Editing a Minibinder Against a Cys-tRNA(Pro)/Cys-tRNA(Cys) Deacylase

The surface covered by this binder lay on the Cys-tRNA(Pro)/Cys-tRNA(Cys) deacylase of Micrococcaceae. It was a patch of strands bordered by loops and short stretches of helix, and it offered leucine and methionine side chains, exposed backbone groups and several positive charges. The binder was a helical protein of 64 residues.

Target sequence: MSTAARTASPALQLLLETGIWHRVYTYDHKVSDQGFGYEAAEKLQIAPERIYKTLLVESSERELANAVVAVADMLNLKRLAAALGTKRVEMANPNVAQQKTGYVLGGISPLGQKTQLPIVVDASVEPHDTIWISGGRRGLSIEIRADDFLRITSATVADISR

Starting binder sequence: MTDKEIVKKVLKNLYEELKKIGSKKIRKKVIEDKEQYLLEYVQHSEKGKELYKFVEEVIELLLN

Modelled complex:
């Protein structure tokens, strides 16, 4: 398994099995005034523009998808709907997000999800060499090359932030 | 602060902001923007299931 020996998660297992370069970061997580993604930015001293949150949405056809945007930004639901080829999307119910991804709330990773769902990644990812994503729980972050991330997820890239 | 306390603080600040806004159209936009922020937050909160219901209830009251 991981030689780092700290944690196991479906995301880390996927990266180990595929041999994709990554680094594992851990921090002592606590509730923060600044919201979910900024805790990692503060504790790991990483620019919020380099850390990507994973948000689950539900289309008007009741289909789920992942939206991956920088923690510095909010998701643009209208542009996401356009990128998915659907009329409308809304934030998914947290129960559904947890059930479909197989992750607990607070640590949803776009890697290793229980159900294979479409992934749309914000175009802000393109100039970055590496990005940070959730490792599958709060306090666990993974650094990965942006090009490897886009390849392994088969993600659609679109302008979906605001 | 706990996730519940953060959500309550955000909603309280929203309520105080709304007192300063007379336009019904602008009030609706401000409410909807803050709702999305909170819904993104609850997807990443360990208490998100509980908080989701609370956020939806308060937002519905503010929209009326």
């Amino acid at each position: 398994m991981s030689t780092a020996a700290r944690t196991a998660s479906p995301a880390l297992q996927l990266l180990l099995e595929t041999g994709i370069w990554h680094r594992v970061y851990t921090y002592d997580h606590k509730v923060s005034d600044q919201g979910f993604g900024y805790e990692a930015a503060e504790k790991l001293q990483i620019a919020p523009e380099r850390i990507y949150k994973t948000l689950l949405v539900e289309s008007s056809e009741r289909e789920l998808a992942n939206a991956v945007v920088a923690v510095a930004d909010m998701l643009n639901l209208k542009r996401l709907a356009a990128a998915l080829g659907t009329k409308r999307v809304e934030m998914a119910n947290p129960n559904v997000a947890q059930q479909k991804t197989g992750y607990v709330l607070g640590g949803i990773s776009p890697l290793g999800q229980k159900t294979q769902l479409p992934i749309v990644v914000d175009a802000s990812v393109e100039p970055h060499d590496t990005i940070w994503i959730s490792g599958g729980r709060r306090g666990l972050s993974i650094e990965i090359r942006a090009d490897d991330f886009l390849r392994i997820t088969s993600a659609t890239v679109a302008d979906i932030s605001r | 602060m706990t996730d519940k306390e953060i959500v309550k603080k955000v909603l309280k600040n929203l309520y105080e902001e709304l007192k300063k806004i007379g336009s019904k159209k602008i009030r609706k936009k401000v409410i909807e923007d803050k709702e999305q922020y909170l819904l993104e937050y609850v997807q990443h909160s360990e208490k998100g299931k509980e908080l989701y219901k609370f956020v939806e209830e308060v937002i519905e009251l503010l929209l009326n």

At the start, the binder's second helix lay across target residues K53 to L56, M74 to L77 and M91. Its third helix met target N93 to N95, and its first helix reached target V31 and R138. All structures and outcomes here were computed, by modelling and comparing complexes, and none was measured. Each variant was made from the best design so far, called the template, and was judged against it.

1. E46K reversed a charge in the loop after the binder's second helix, where the glutamate only grazed target H29, L105 and R138. The result was likely a far poorer binder than the template, and the edit was dropped. No reliable placement on the target emerged, so the lysine's contacts were unknown. A plausible reason was electrostatic: a glutamate can complement a nearby arginine such as R138 with little direct contact, whereas a lysine would repel it.

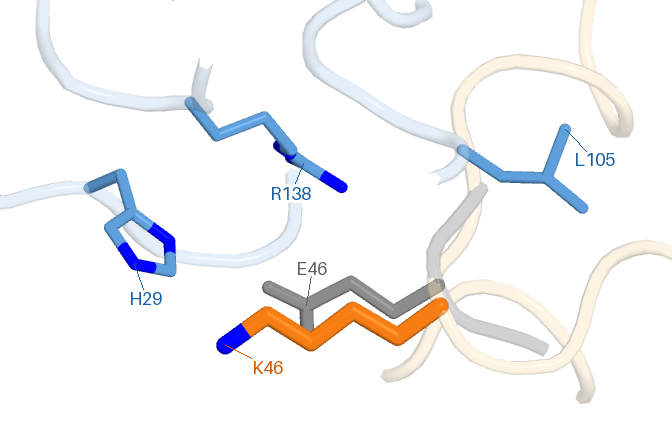
E46K superimposed on the template's pose near target H29, L105 and R138, with the old side chain in gray, the new one in orange and target residues in blue. The close-ups each come from a single predicted structure, whose polar contacts are dashed; some don't hold up in repeat predictions, and the text doesn't count them.

2. E40Y replaced a glutamate in the binder's second helix that formed a salt bridge with target K53, lay against L55 and M91, and hydrogen-bonded to the backbone of L75. Set against the template, the variant was predicted to be a weaker binder and was not kept. Its position on the target was uncertain. Tyrosine has no negative charge to offer K53, and its ring probably suited the space less well than a slender glutamate.

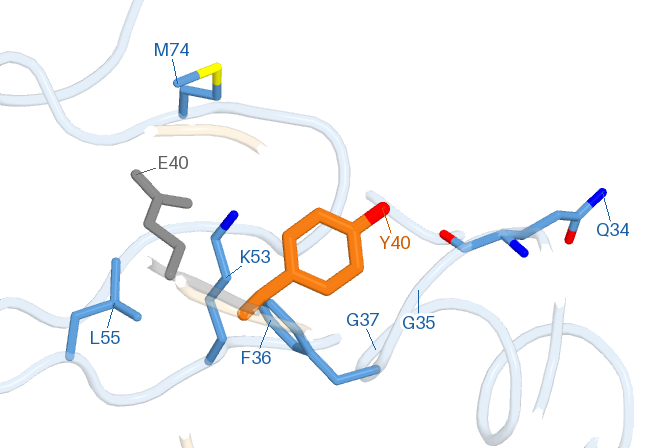
E40Y superimposed on the template's pose, with target residues including F36, K53, L55 and M74.

3. Y52H changed a ring in the binder's third helix that rested on target N93 and P94. In the prediction, the variant looked like a worse binder than the template, which stayed in place. The complex could not be modelled with confidence. Aromatic rings often stack well on proline, and the smaller, more polar histidine may have made a poorer cover for P94.

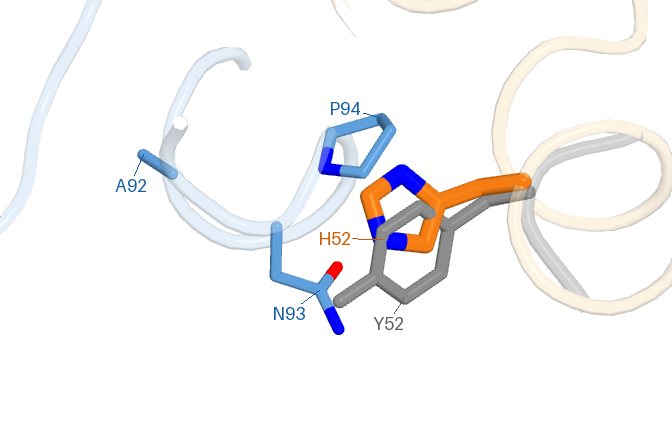
Y52H superimposed on the template's pose beside target A92, N93 and P94.

4. V42I/H44G/K49R altered the second and third helices together. Binder V42 had only brushed target P94 and L105, H44 had lain against F36 and hydrogen-bonded to the backbone of T54, and K49 had rested on N95. Introducing the three edits raised the predicted affinity, and this variant became the template. I42 now packed against P94, G44 made a backbone-to-backbone hydrogen bond with F36, and R49 hydrogen-bonded to N95, while binder D3 lost its packing on target V31. Isoleucine's extra carbon may have filled a gap, and glycine may have let the two backbones approach, but no single edit could be given the credit.

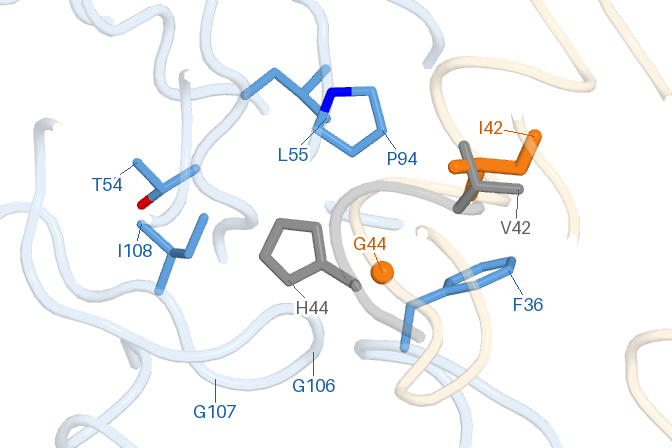
The H44G and V42I edits, with target residues including F36, T54, P94 and G106.

5. D3S/E40D/G44R combined three edits. Binder D3, in the first helix, was by now in marginal contact with target G35. E40 engaged K53, L55, M74, M91 and the L75 backbone, and G44 was bonded to the F36 backbone. The modelled interface was likely worse than the template's, and the edits were discarded. S3 had no lasting contact. D40 kept the salt bridge and the packing on L55 and M74, but no longer reached M91 or L75. R44 lay against L55 and K53, bringing two positive charges together, and binder Q36 lost contact with M74. Either the shorter acid or the charge repulsion could have been responsible.

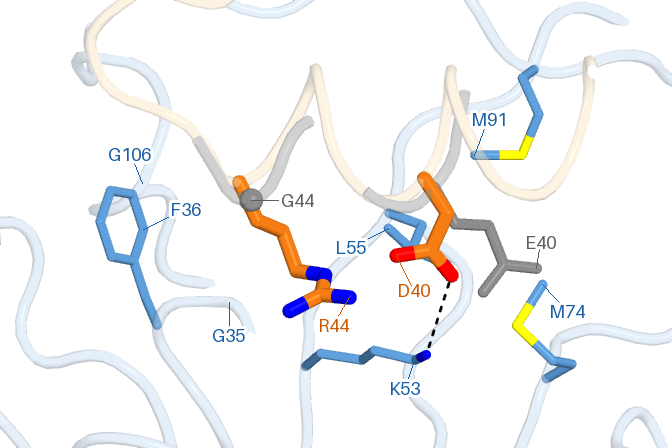
The E40D and G44R edits, with target residues including F36, K53, L55, M74 and M91.

6. E40S put a small, neutral side chain in place of the glutamate that linked target K53, L55, M74, L75 and M91. With this edit, the binder likely ranked below the template, so E40 was retained. Serine touched only L55. Elsewhere, binder Q36 exchanged its contact with target M74 for one with M91, and binder E46 gained a hydrogen bond to H29, evidently without making up the loss. Since both a small and a large neutral residue had fared worse, the site appeared to favor glutamate's combination of charge and reach.

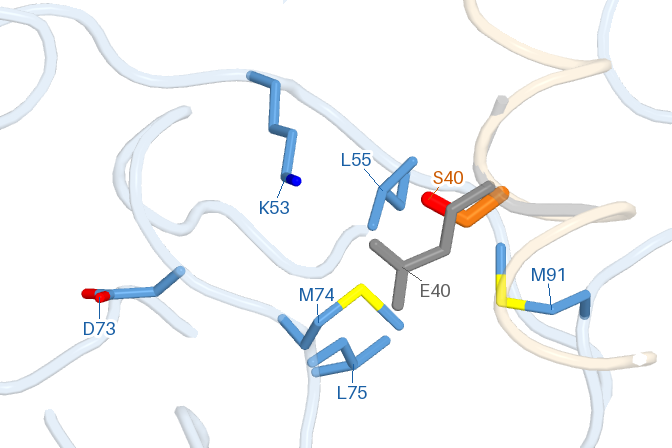
E40S among target residues including K53, L55, M74, L75 and M91.

7. Y52F removed the hydroxyl from the binder ring that covered target N93 and P94. This likely left binding on par with the template, and the tyrosine was kept. Phenylalanine made the same contacts, while binder I6 gained a contact with target V31 and binder Y37 lost one with M74. Read alongside Y52H, the result suggested that the six-membered hydrophobic ring mattered and the hydroxyl added little.

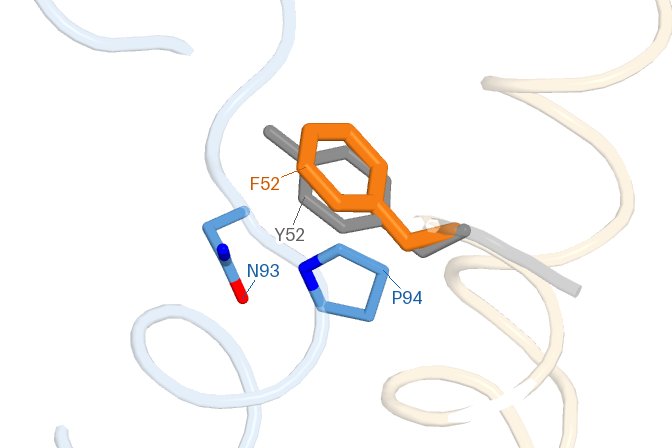
Y52F beside target N93 and P94.

8. L39Y/G44D/K47I changed two residues of the second helix and one of the following loop. Binder L39 had packed against target M91, G44 had bonded to the F36 backbone, and K47 had scarcely reached V31. Relative to the template, the variant was a weaker binder in the prediction and was set aside. Y39 still lay on M91, and I47 had no persistent partner. D44 packed against F36, hydrogen-bonded to the backbones of F36 and G37, and bonded through its own backbone to R138. These contacts did not explain the decline, which could not be assigned to any one edit.

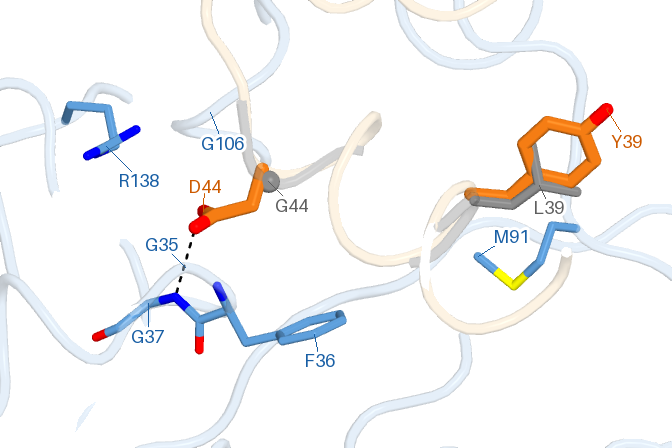
The G44D and L39Y edits, with target residues including F36, G37, M91 and R138.

9. R49V placed a short, branched side chain in the binder's third helix, where arginine had hydrogen-bonded to target N95. The modelled variant looked like a better binder and became the new template. V49 packed against N95, and the backbone of binder G44 gained a hydrogen bond to target R138. A hydrogen bond from a long, flexible side chain can be worth little, because water competes for it and the chain must be immobilized. Compact packing may have served better here, perhaps also letting the end of the second helix settle.

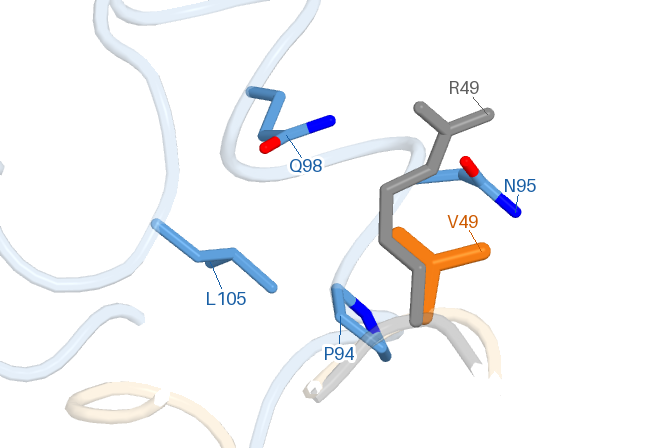
R49V near target P94, N95, Q98 and L105.

10. Q36E/E40I/S45R edited the second helix and the adjoining loop. Binder Q36 had lain against target M74 and L77 and hydrogen-bonded to R162 and the L75 backbone. E40 had held the K53 salt bridge and the surrounding contacts, and S45 had lightly touched L105 and G106. Together the edits sharply lowered the expected affinity, and none was carried forward. No dependable binding arrangement was found. Losing E40 was a reasonable suspect given the earlier variants, but Q36E also removed a hydrogen-bond donor and S45R added bulk and positive charge, so the blame could not be divided.

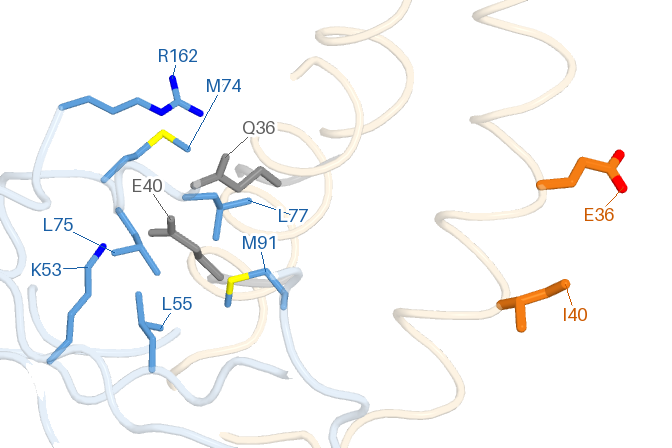
The Q36E and E40I edits superimposed on the template's pose, with target residues including K53, M74, L75, L77 and R162.

11. E40W introduced the largest side chain where the binder's glutamate paired with target K53, bonded to the L75 backbone and fitted among L55, M74 and M91. The predicted interface was far worse than that of the template, which was retained. The variant had no well-defined position on the target. Tryptophan would leave K53 without its charged partner and probably crowded the site as well. Hydrophobic neighbors evidently did not make this a good place for a large hydrophobic residue.

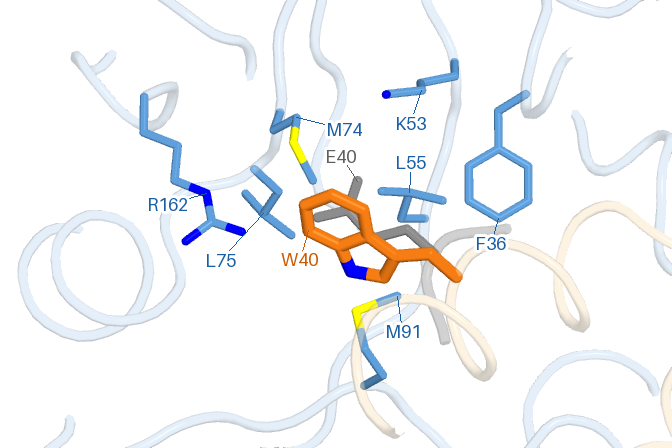
E40W among target residues including K53, L55, M74, L75 and M91.

12. Q43Y replaced a glutamine in the second helix that packed against target L55, L56 and M91 and hydrogen-bonded to the backbones of L56 and A92. Its own backbone was bonded to that of G106. With this edit, the binder likely ranked alongside the template, and Q43 stayed. Tyrosine preserved all those contacts and also reached A97 and I108, while binder I6 picked up target D33. The site thus accepted a larger residue that could still bond to the target's backbone, although the added contact brought no predicted gain.

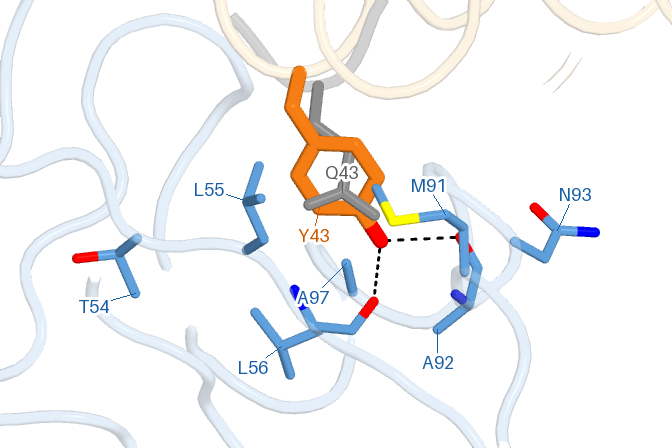
Y43 and the glutamine it replaced in Q43Y, with target residues including L55, L56, M91, A92 and A97.

13. Y41F took the hydroxyl off a ring in the binder's second helix that rested on target G35. This likely made a better binder than the template, and the variant took its place. F41 had no consistent contact with the target, so the contacts did not account for the gain. One possibility was that the hydroxyl had been awkwardly placed against the target near G35.

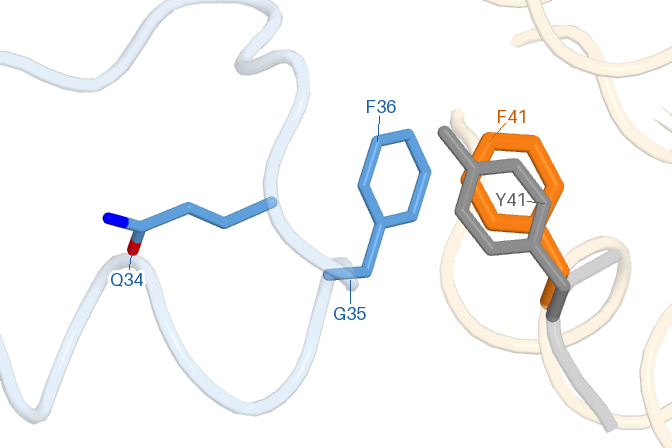
Y41F beside target Q34, G35 and F36.

14. D33E lengthened by one carbon the acidic residue of the binder's second helix that formed a salt bridge with target R162. Compared with the template, the variant was computed to bind more weakly and was not adopted. The salt bridge survived, so no lost contact explained the result. The longer, more flexible side chain may have met the arginine with less favorable geometry.

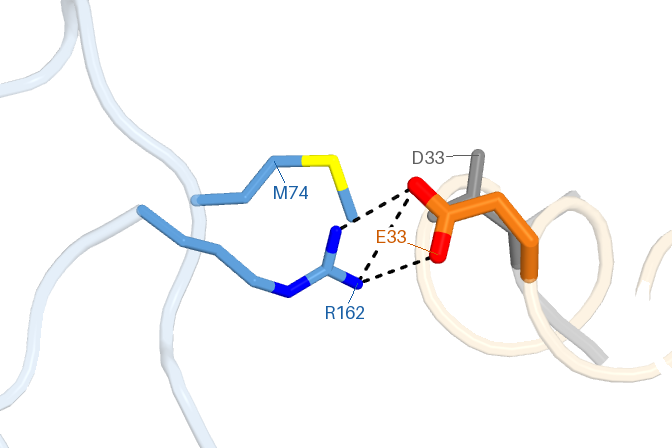
D33E in the binder, with target M74 and R162.

15. S45Q enlarged a binder loop residue that made only glancing contact with target L105 and G106. The variant looked like a worse binder in the model, and serine was kept. Glutamine came near Q34, G35, L105, G106 and R138 but engaged none of them firmly. It may have crowded the loop's approach to the target without supplying a useful bond in return.

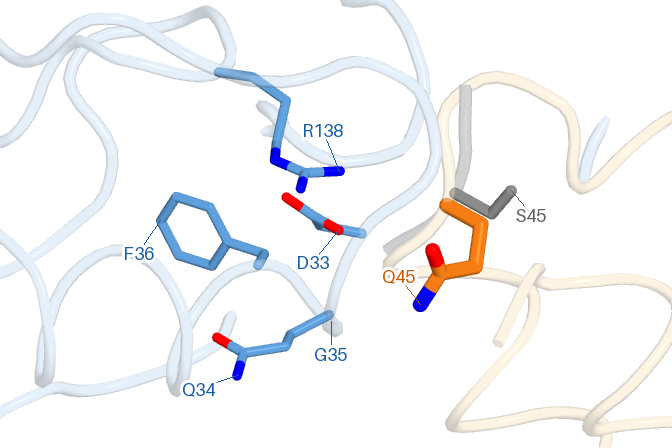
S45Q near target residues including Q34, G35, F36 and R138.

16. L39H put a polar ring in place of the leucine in the second helix that lay against target M91. Introducing it left the predicted affinity about the same, and the template was unchanged. Histidine also packed against M91. This contact seemed not to require a strictly hydrophobic partner, perhaps because it was partly exposed to water.

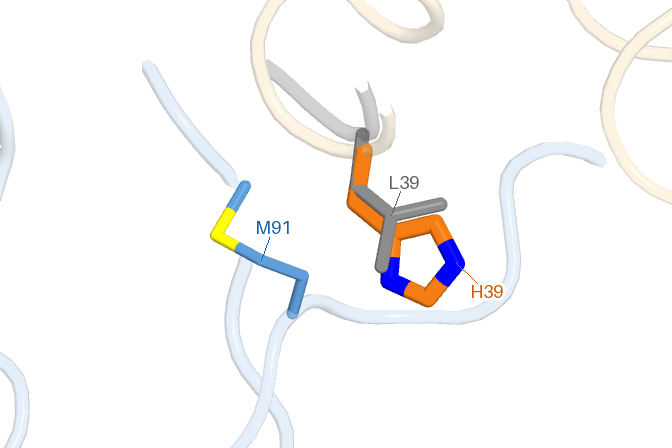
L39H beside target M91.

17. L39M exchanged the same branched leucine on target M91 for an unbranched side chain. The computed interface was likely equal to the template's, and leucine was again retained. Methionine kept the contact with M91, although binder Q43 lost its own contact with that residue. Leucine, histidine and methionine were therefore roughly interchangeable, suggesting little demand for a precise shape.

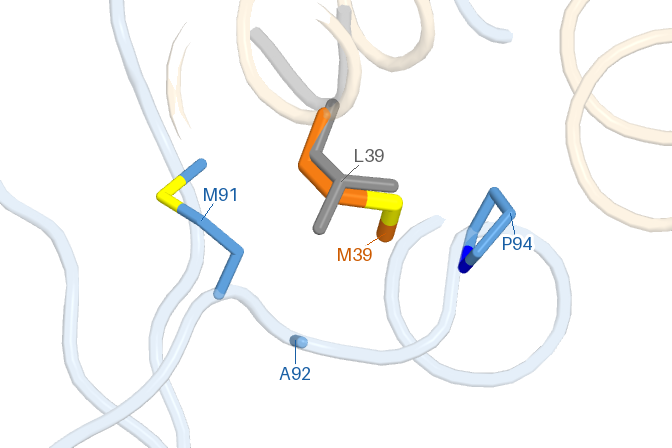
L39M near target M91, A92 and P94.

18. F41W enlarged the ring in the binder's second helix that had no regular partner on the target. With tryptophan, the binder likely ranked below the template, so F41 remained. The new ring only skimmed target Q34, G35 and F36. Phenylalanine had now outperformed both tyrosine and tryptophan, which suggested that extra bulk or a polar group on the ring was unwelcome here, though the contacts offered no firm explanation.

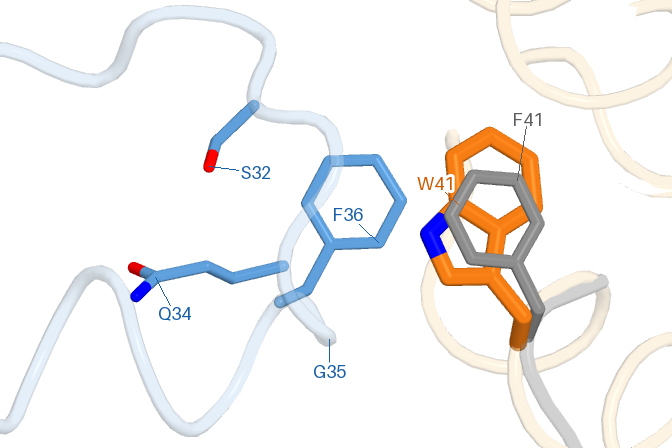
F41W beside target S32, Q34, G35 and F36.

19. D33N removed the charge from the binder aspartate paired with target R162 while preserving its size. The result was likely on par with the template, and the edit was not carried forward. Asparagine replaced the salt bridge with a hydrogen bond to R162. Taken with D33E, this implied that side-chain length mattered more than charge at this position.

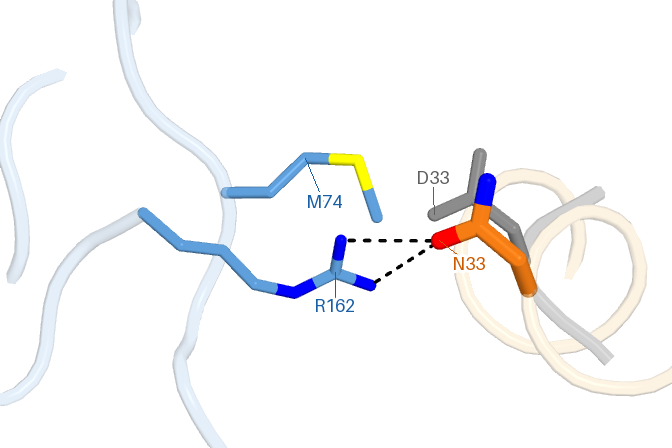
D33N in the binder, with target M74 and R162.

The best design overall was variant 13, which differed from the start by Y41F/V42I/H44G/K49V. It was predicted to bind far better than the starting design, and its interface was modelled with confidence.

Final binder sequence: MTDKEIVKKVLKNLYEELKKIGSKKIRKKVIEDKEQYLLEFIQGSEKGVELYKFVEEVIELLLN

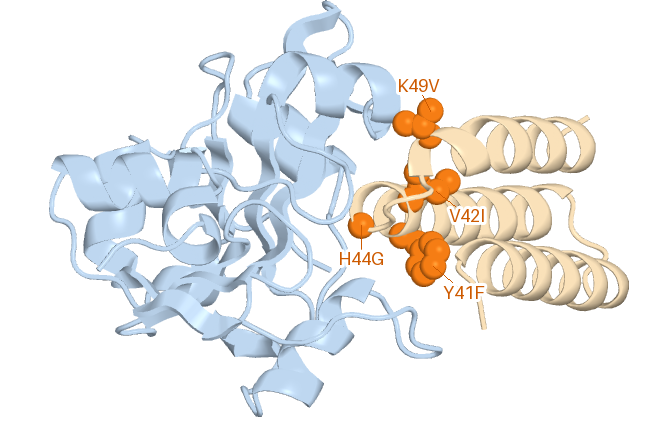
The whole final complex, with the target in pale blue, the binder in pale orange and the side chains that differ from the start as orange spheres.

The predictions favored an interface carried by the binder's second helix and centered on E40, which paired with target K53, bonded to the L75 backbone and packed against L55, M74 and M91. Binder Q36 added packing and hydrogen bonds beside it, though it was never edited alone. Position 43 accepted glutamine or tyrosine, both of which bonded to the backbones of target L56 and A92. Position 33 suited a short aspartate or asparagine facing target R162, and position 39 tolerated leucine, histidine or methionine on M91.

Around this core, the predictions favored phenylalanine at binder position 41, valine over arginine at 49 against target N95, and tyrosine or phenylalanine at 52 over P94. The loop did best with its small S45 and its acidic E46, which finally lay against target H29 and R138. Binder I42 on target P94 and G44 bonding to R138 belonged to the best design, but their separate contributions remained unknown. The changes to avoid, on these predictions, were any of the tested replacements of E40, a lysine at 46, longer side chains at 33 and 45, tryptophan at 41 and histidine at 52.